# An antibody Fv against an Acidithiobacillus recombinase

The surface this antibody covers on its target, a recombinase from Acidithiobacillus, is mostly helical. Leucines, valines and a tryptophan form a hydrophobic patch, accompanied by acidic side chains, arginines and a loop bearing lysine, histidine and proline.

Target sequence: MRYLLDTCVLSELVKKHPDPRVVTWVDAREAVGFLSVLTLGELQKGVAKLVDGDKRAMLQDWIDVDLRARFVGRILPVNEHIASAWGGITGAAEQRGEKLPAIDSLLAATALVHHLTVATRNIVDLQRCQVPVVDPWEQI

Starting design: VH: QVQLVQSGAEVKKPGSSVKVSCKASGYTSTNFDISWVRQAPGQGLEWIGGINPARDKTNYNAKFQGRVTITVDKSTTTAYMELSSLRSEDTAVYFCARLFTLIFHKVFDVWGQGTTVTVSS VL: DIQMTQSPSSLSASVGDRVTITCKASQSIDEDLAWYQQKPGKAPKFLIYAADTRLSGVPDRFSGSGSGTDFTLTISSLQPEDFATYFCQQDYSFPLTFGQGTKLEIK

Predicted starting complex, target first:
């Protein structure tokens, strides 16, 4: 099974005391874990919001070196096929009376096009996009 | 799941060199951080050094600097440790071990089975 | 280099006992301490990082605590498979250094 990792999963890894369930889960799935370019963008936004200092520099370096090295060849762009799938997902949700968050629905569209299960703590919002989800904080 | 498989036991004479290999198998990564740790008979663990291919950086314990060379062949996902000018006190089990990646703790989650190196005249 | 000193060097205990192993660093290492278990003829097995954070799959009878220079590993109810040598390791700075080990033996 192959997985698309949401921002909350990666954000957990850089905490002072990262949850060992998430650490072990991500480490065990080294070859089958994928990122969206949108996830890189959200992580970069998080770094940009920090004041200048050692923490900001350390996280920027982590994004630029460690994260990219771990996921080389497994960072997925948002292309025309994904954009079309996203339109389908959000259009169907609006027919049901639901307004899906843009980033979550783009992540779901990416997962559907690439046949991935979304790994996230935000189960409900991703399930509304009708994509397979798993929560790494719940031990498997 | 990543496994580290090391080359077999070696018997060496003082003054010679030994080169131990450590191949990653299972889930593959072309960029992983490998260290070498040794354990003399009945003694504790001693970090020799490590290599981080993503940062093109090798760190050595000063005790071994000048006698040790650590390398990685990314195409085969194999790390090597070469220790030269061997002495009897270099007799030990040599382990390769992988650092947890993506967290800010330098800890070893996967270990090789160990390679016994015996240095005797 | 940061020296890690464990005590005791060896310890005899019975199944069901609570045991405590200590590790002292020669300077403050914040919470940057790991614990490993090693059985004879085997490679070390990683148990705990960040002084107190147990790896998934490690039984909850293992607990770590401490910060700065003084750290402990506690096994709350010793099981037959827990008889091994235990090592601490600081990850605060290079060179990475280990304690000399504590051998836990069956009484």
């Amino acid at each position: 099974m192959r997985y698309l990792l949401d921002t909350c999963v990666l954000s957990e890894l850089v905490k002072k005391h990262p949850d060992p369930r998430v650490v072990t889960w991500v480490d065990a799935r080294e070859a089958v874990g994928f990122l969206s370019v949108l996830t890189l963008g959200e992580l970069q936004k998080g770094v940009a919001k920090l004041v200048d200092g050692d923490k900001r520099a350390m996280l920027q370096d982590w994004i630029d070196v460690d994260l990219r090295a771990r996921f080389v060849g497994r960072i997925l762009p948002v292309n025309e096929h994904i954009a079309s799938a996203w339109g389908g997902i959000t259009g169907a949700a609006e027919q049901r009376g639901e307004k899906l968050p843009a980033i979550d629905s783009l992540l779901a569209a990416t997962a559907l096009v690439h046949h991935l299960t979304v790994a996230t703590r935000n189960i409900v919002d991703l399930q509304r996009c009708q994509v397979p989800v798993v929560d790494p904080w719940e031990q498997i | 799941q990543v496994q580290l498989v090391q080359s077999g036991a070696e018997v060496k004479k003082p003054g010679s060199s030994v080169k131990v290999s450590c191949k990653a198998s299972g889930y593959t990564s072309t960029n992983f951080d490998i260290s070498w740790v040794r354990q003399a008979p009945g003694q504790g663990l001693e970090w020799i050094g490590g290599i981080n291919p993503a940062r093109d950086k090798t760190n050595y314990n000063a005790k071994f600097q000048g006698r040790v060379t650590i390398t990685v062949d990314k195409s085969t996902t194999t790390a090597y440790m070469e220790l030269s000018s061997l002495r009897s006190e270099d007799t030990a089990v040599y382990f390769c071990a992988r650092l947890f990646t993506l967290i800010f703790h330098k800890v070893f989650d996967v270990w090789g089975q160990g390679t016994t190196v015996t240095v005797s005249s | 280099d940061i020296q890690m000193t464990q005590s005791p060097s060896s310890l005899s205990a019975s199944v069901g006992d609570r045991v405590t192993i200590t590790c002292k660093a020669s300077q403050s290492i914040d919470e940057d301490l790991a614990w490993y278990q090693q059985k004879p003829g085997k490679a070390p097995k990683f148990l705990i990082y960040a002084a107190d954070t147990r790896l998934s799959g490690v039984p909850d009878r293992f607990s770590g605590s401490g910060s700065g220079t003084d750290f402990t590993l506690t096994i709350s109810s010793l099981q037959p498979e827990d008889f091994a040598t235990y090592f601490c390791q600081q990850d605060y700075s290079f060179p990475l250094t280990f304690g000399q080990g504590t051998k836990l033996e069956i009484k």

Numbering runs sequentially along each chain and follows no antibody convention. Every structure and outcome here is computed, with no assay behind it.

At the start, heavy-chain L102, I103 and F104, in the CDR-H3 loop, cover the hydrophobic patch. Heavy-chain R55 pairs with target D61 and D66, and heavy-chain R98 with target D27 and E30. The light chain lies along target H17, P18 and P20. Each variant is compared with the reference, the best design so far.

## 1. Light-chain position 53

What happens with T to I at position 53 of the light chain?

Prediction: The variant ranks far worse, and the starting design remains the reference. The threonine rests against target P20. Isoleucine keeps its branched shape but adds bulk and lacks the hydroxyl. Either difference could matter, but the variant cannot be placed reliably on the target, so contacts offer no explanation.

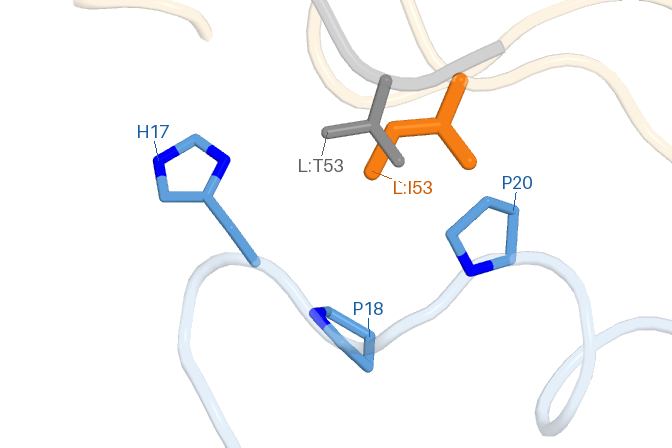
Light-chain T to I at position 53 beside target H17, P18 and P20, with the old side chain gray, the new one orange and target residues blue. Here and below, any dashes link polar atoms that lie close in one sampled model; the text counts only contacts that most of the models share.

## 2. Heavy-chain position 109

How does the design respond to D to H at position 109 of the heavy chain?

Prediction: It ranks about the same, so the edit is set aside. The aspartate sits near target D27, negative beside negative, whereas histidine forms a hydrogen bond there. Meanwhile heavy-chain L102 gains target P18 and V23 but loses L13, L67 and its backbone hydrogen bond to W62. That shift may offset the local gain.

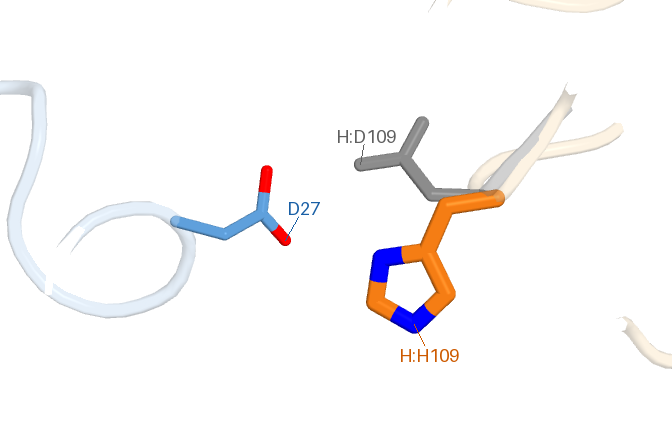
Heavy-chain D to H at position 109, with target D27.

## 3. Heavy-chain position 102

What would you expect from L to V at position 102 of the heavy chain?

Prediction: This variant ranks far worse and is dropped. Leucine touches target L13, W62, D66, L67 and R70, and its backbone hydrogen-bonds to W62. With valine, no trustworthy arrangement of the complex emerges. Being shorter and branched nearer the backbone, valine plausibly cannot fill the same space.

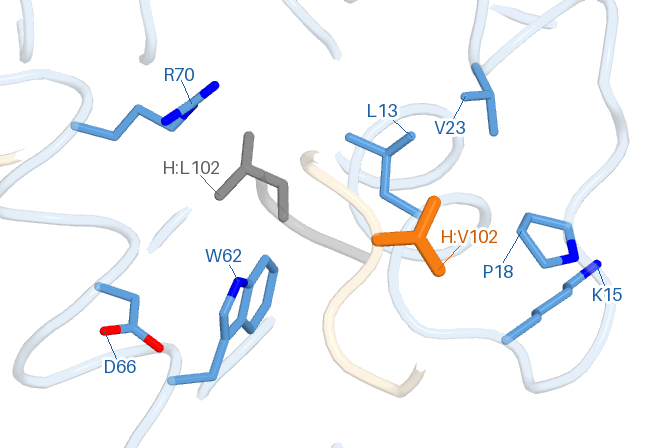
Heavy-chain L to V at position 102, with target residues including L13, W62, D66 and R70.

## 4. Heavy-chain positions 31 and 104

What about two heavy-chain edits together, N to W at position 31 and F to D at position 104?

Prediction: The pair ranks far worse, and neither is kept. In the reference, the asparagine touches target A69, and the phenylalanine nestles among target V14, M58, L59 and W62. The variant's placement is too uncertain to interpret. Burying a charge among those hydrophobic residues is probably costly, though the bulky new tryptophan may contribute.

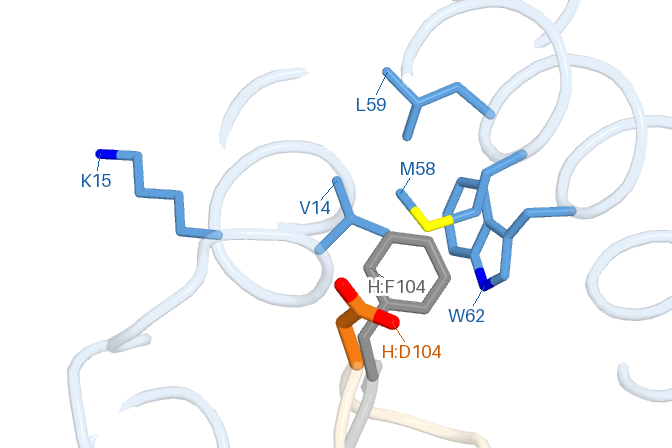
Heavy-chain F to D at position 104, with target V14, K15, M58, L59 and W62.

## 5. Heavy-chain position 100

Where does F to P at position 100 of the heavy chain leave the design?

Prediction: It ranks far better and becomes the reference. Phenylalanine lies against target V23 and D27, while proline makes no consistent contact in this variant. Heavy-chain R98 also loses its salt bridge to target E30, and light-chain S56 its hydrogen bond to target R21. These losses do not explain the gain. Proline restricts the backbone, so it may hold CDR-H3 in a suitable shape.

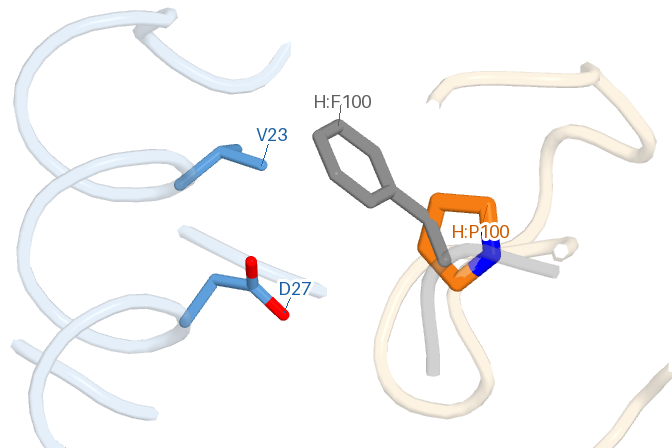
Heavy-chain F to P at position 100, with target V23 and D27.

## 6. Heavy-chain position 103

What follows from I to T at position 103 of the heavy chain?

Prediction: The variant ranks far worse, so isoleucine stays. Threonine still reaches target L13 and V23 but no longer P18. It offers less nonpolar surface and brings a hydroxyl into hydrophobic surroundings, which likely accounts for the drop.

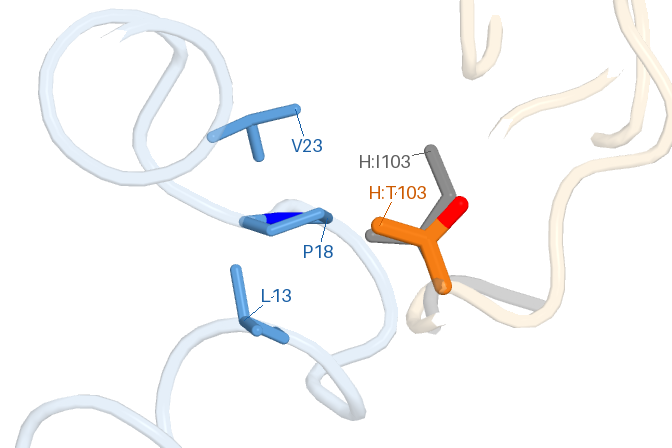
Heavy-chain I to T at position 103, with target L13, P18 and V23.

## 7. Light-chain positions 52 and 53

How do the light-chain edits D to R at position 52 and T to I at position 53 fare together?

Prediction: They rank worse, and the reference stands. The aspartate's hydrogen bond to target H17 disappears, with arginine only grazing that residue. Isoleucine touches target H17 as well as P20, while light-chain A50 loses contact with H17. The missing hydrogen bond may matter, but the edits' effects cannot be separated here.

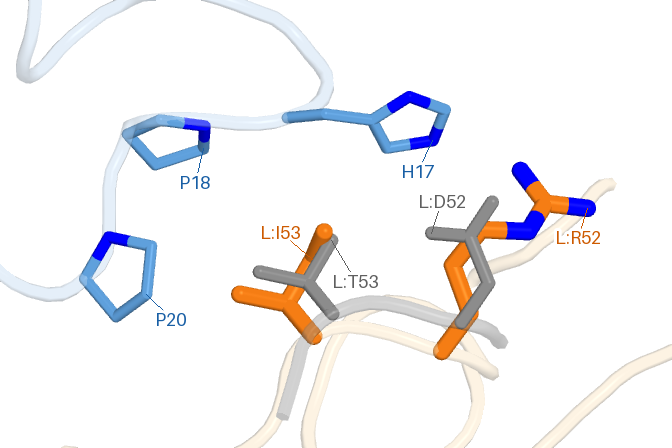
Light-chain D to R at position 52 and T to I at position 53, with target H17, P18 and P20.

## 8. Heavy-chain position 105 and light-chain position 53

What if heavy-chain H to D at position 105 accompanies light-chain T to Y at position 53?

Prediction: The combination ranks worse and is discarded. Aspartate loses the histidine's hydrogen bond to the backbone of target K16. Tyrosine spreads beyond target P20 onto H17 and P18, and light-chain D30 gains a salt bridge to target K16, but light-chain D52 loses its bond to target H17. The lost hydrogen bonds may outweigh the additions, though neither edit can be singled out.

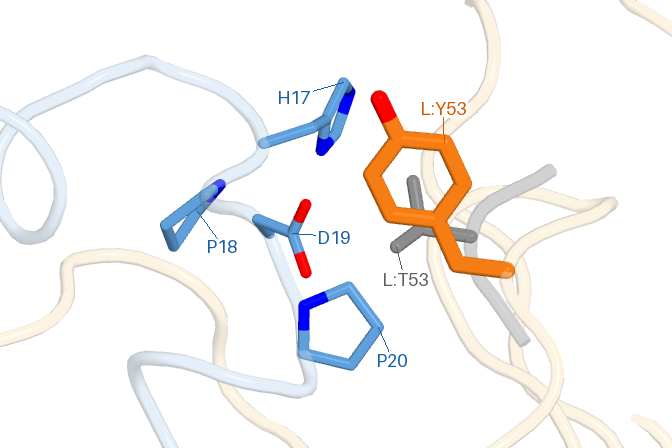
Light-chain T to Y at position 53, with target H17, P18, D19 and P20.

## 9. Heavy-chain positions 58 and 109

What comes of combining T to I at position 58 with D to H at position 109, both in the heavy chain?

Prediction: This variant ranks better, and both edits enter the reference. Histidine again replaces a like-charge pairing with a hydrogen bond to target D27, while position 58 has no lasting target contact before or after. Elsewhere, heavy-chain D33 gains a salt bridge to target R70, and heavy-chain T101 a backbone hydrogen bond to target D27. Histidine alone makes little difference in the starting design, so the gain may depend on the isoleucine or on the proline now present.

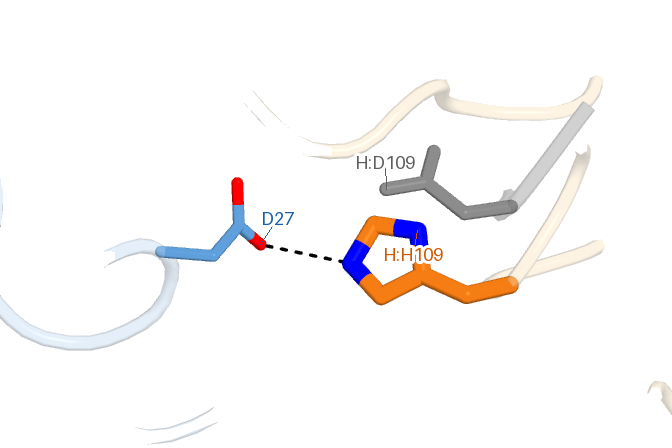
Heavy-chain D to H at position 109, with target D27.

## 10. Light-chain position 49

What does Y to V at position 49 of the light-chain framework do?

Prediction: Valine ranks worse, so tyrosine is retained. The tyrosine lies over target P18 and P20 and hydrogen-bonds to the P18 backbone. Valine keeps none of this, presumably because it is too short to reach.

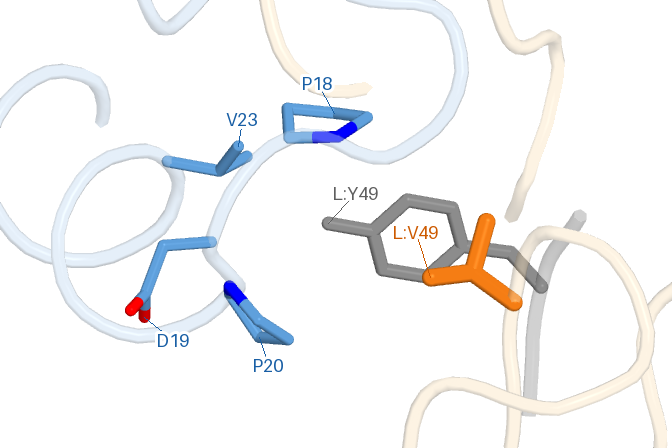
Light-chain Y to V at position 49, with target P18, D19, P20 and V23.

## 11. Heavy-chain positions 28 and 102

How would you rank the heavy-chain pair T to S at position 28 and L to F at position 102?

Prediction: It ranks worse and is not carried forward. Serine, like threonine, only brushes the target near A31. Phenylalanine keeps most of leucine's partners, losing target D66 and adding V26 and E30. Wider contact need not mean better fit: the ring may crowd the site, although the serine could share responsibility.

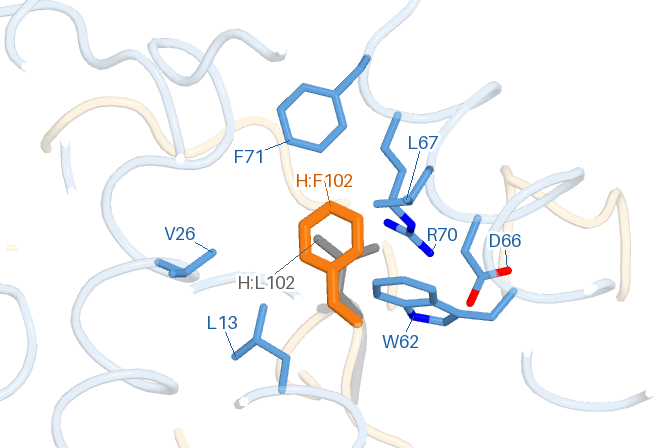
Heavy-chain L to F at position 102, with target L13, V26, W62, D66, L67, R70 and F71.

## 12. Heavy-chain position 98

What is the effect of R to K at position 98 of the heavy chain?

Prediction: Lysine ranks better and joins the reference. The salt bridge to target D27 persists, and heavy-chain S29 now touches target E30. Lysine's smaller charged group may let neighboring residues settle more comfortably, though the contacts give only that small clue.

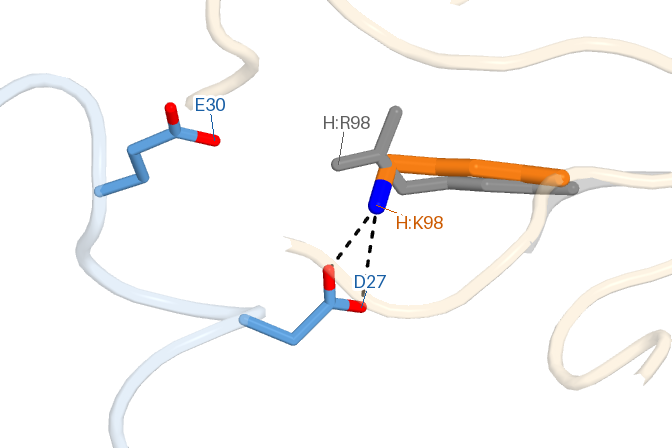
Heavy-chain R to K at position 98, with target D27 and E30.

## 13. Heavy-chain position 101 and light-chain position 30

What results from heavy-chain T to R at position 101 with light-chain D to E at position 30?

Prediction: Together they rank worse, leaving the reference unchanged. Threonine hydrogen-bonds to target E30 and R70. Arginine makes a salt bridge with E30 but puts positive charge beside R70, which also loses its bond to the backbone of heavy-chain N31. The new light-chain glutamate merely skims target K16. Repulsion near R70 is a plausible cause, though neither edit is tested alone.

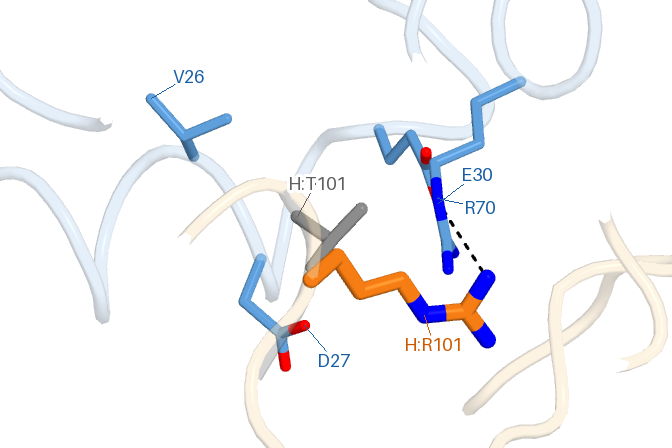
Heavy-chain T to R at position 101, with target V26, D27, E30 and R70.

## 14. Light-chain position 49

How does Y to I at position 49 of the light chain compare with the reference?

Prediction: The two rank about level, and tyrosine stays. Like valine, isoleucine gives up the contacts with target P18 and P20, so their loss alone cannot explain valine's result. Isoleucine's extra bulk may support nearby antibody loops, or the changed reference may be more tolerant.

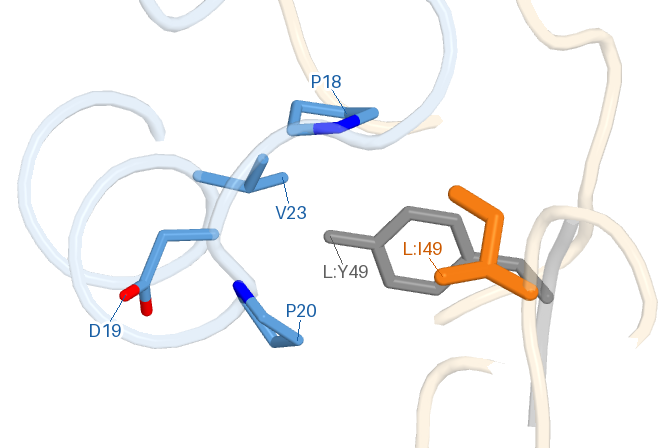
Light-chain Y to I at position 49, with target P18, D19, P20 and V23.

## 15. Heavy-chain position 52

What do you expect of N to Q at position 52 of the heavy chain?

Prediction: The ranking is essentially unchanged, and the edit is not adopted. Asparagine has only marginal contact with target D66 and R70, and the longer glutamine finds no regular partner. There seems to be little to lose in this exchange.

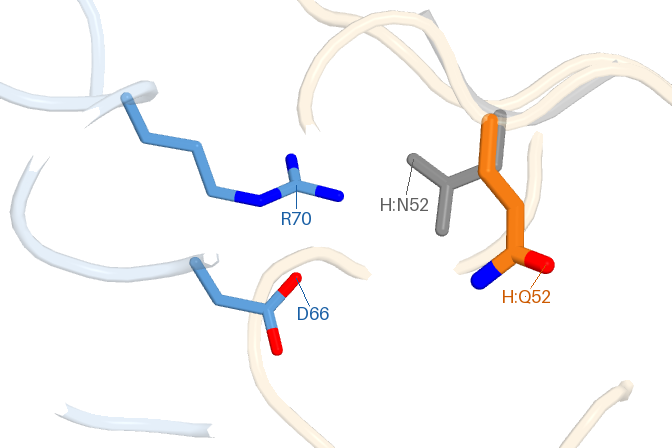
Heavy-chain N to Q at position 52, with target D66 and R70.

## 16. Heavy-chain position 31

Where does N to I at position 31 of the heavy chain land?

Prediction: It ranks about even with the reference, which is kept. Asparagine hydrogen-bonds to the backbone of target A69 and, through its own backbone, to target R70. Isoleucine leans against both instead, while heavy-chain A54 loses touch with R70. Nonpolar contact may roughly compensate for the hydrogen bonds.

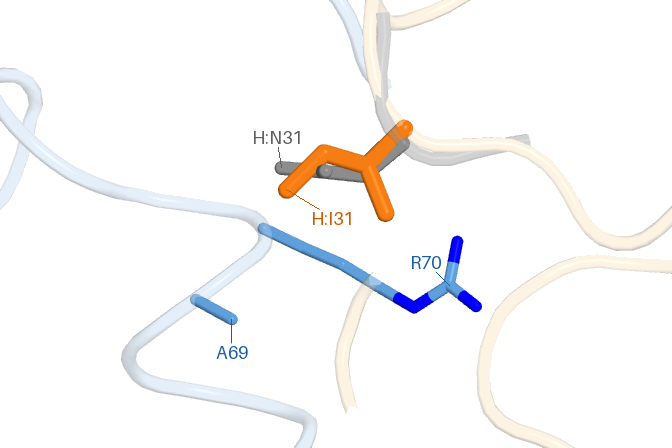
Heavy-chain N to I at position 31, with target A69 and R70.

## The resulting design

The best design overall is variant 12, which ranks far better than the start and has a confidently predicted interface. It carries four heavy-chain edits: T to I at position 58, R to K at position 98, F to P at position 100 and D to H at position 109.

Final design: VH: QVQLVQSGAEVKKPGSSVKVSCKASGYTSTNFDISWVRQAPGQGLEWIGGINPARDKINYNAKFQGRVTITVDKSTTTAYMELSSLRSEDTAVYFCAKLPTLIFHKVFHVWGQGTTVTVSS VL: DIQMTQSPSSLSASVGDRVTITCKASQSIDEDLAWYQQKPGKAPKFLIYAADTRLSGVPDRFSGSGSGTDFTLTISSLQPEDFATYFCQQDYSFPLTFGQGTKLEIK

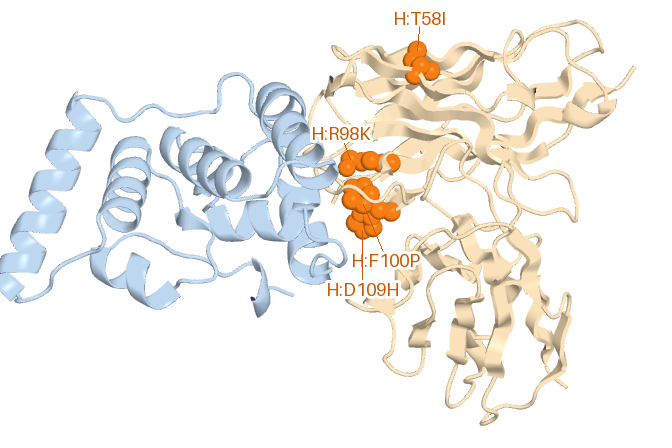
The whole final complex, with the target pale blue, the binder pale orange and side chains that differ from the start as orange spheres.

## What this target wants from a binder

The predictions favor a hydrophobic center of heavy-chain L102, I103 and F104 over target L13, V14, V23 and W62. Behind it they favor proline at heavy-chain position 100, which touches target V23 in the final complex but may act mainly through loop shape.

Around that center, the favored design matches the target's charges. Heavy-chain K98 and H109 meet target D27, heavy-chain R55 meets target D61 and D66, and heavy-chain D33 meets target R70. Small, neutral heavy-chain T101 links target E30 and R70. Along the target loop, hydrogen bonds run from heavy-chain H105 to target K16, and from light-chain D52 and T53 to target H17.

The predictions argue against valine at heavy-chain position 102, threonine at heavy-chain position 103, isoleucine at light-chain position 53 and valine at light-chain position 49. Less certainly, because the edits come in pairs, they also discourage adding charge or bulk to the hydrophobic center, placing positive charge beside target R70, and trading away the hydrogen bonds to target K16 and H17.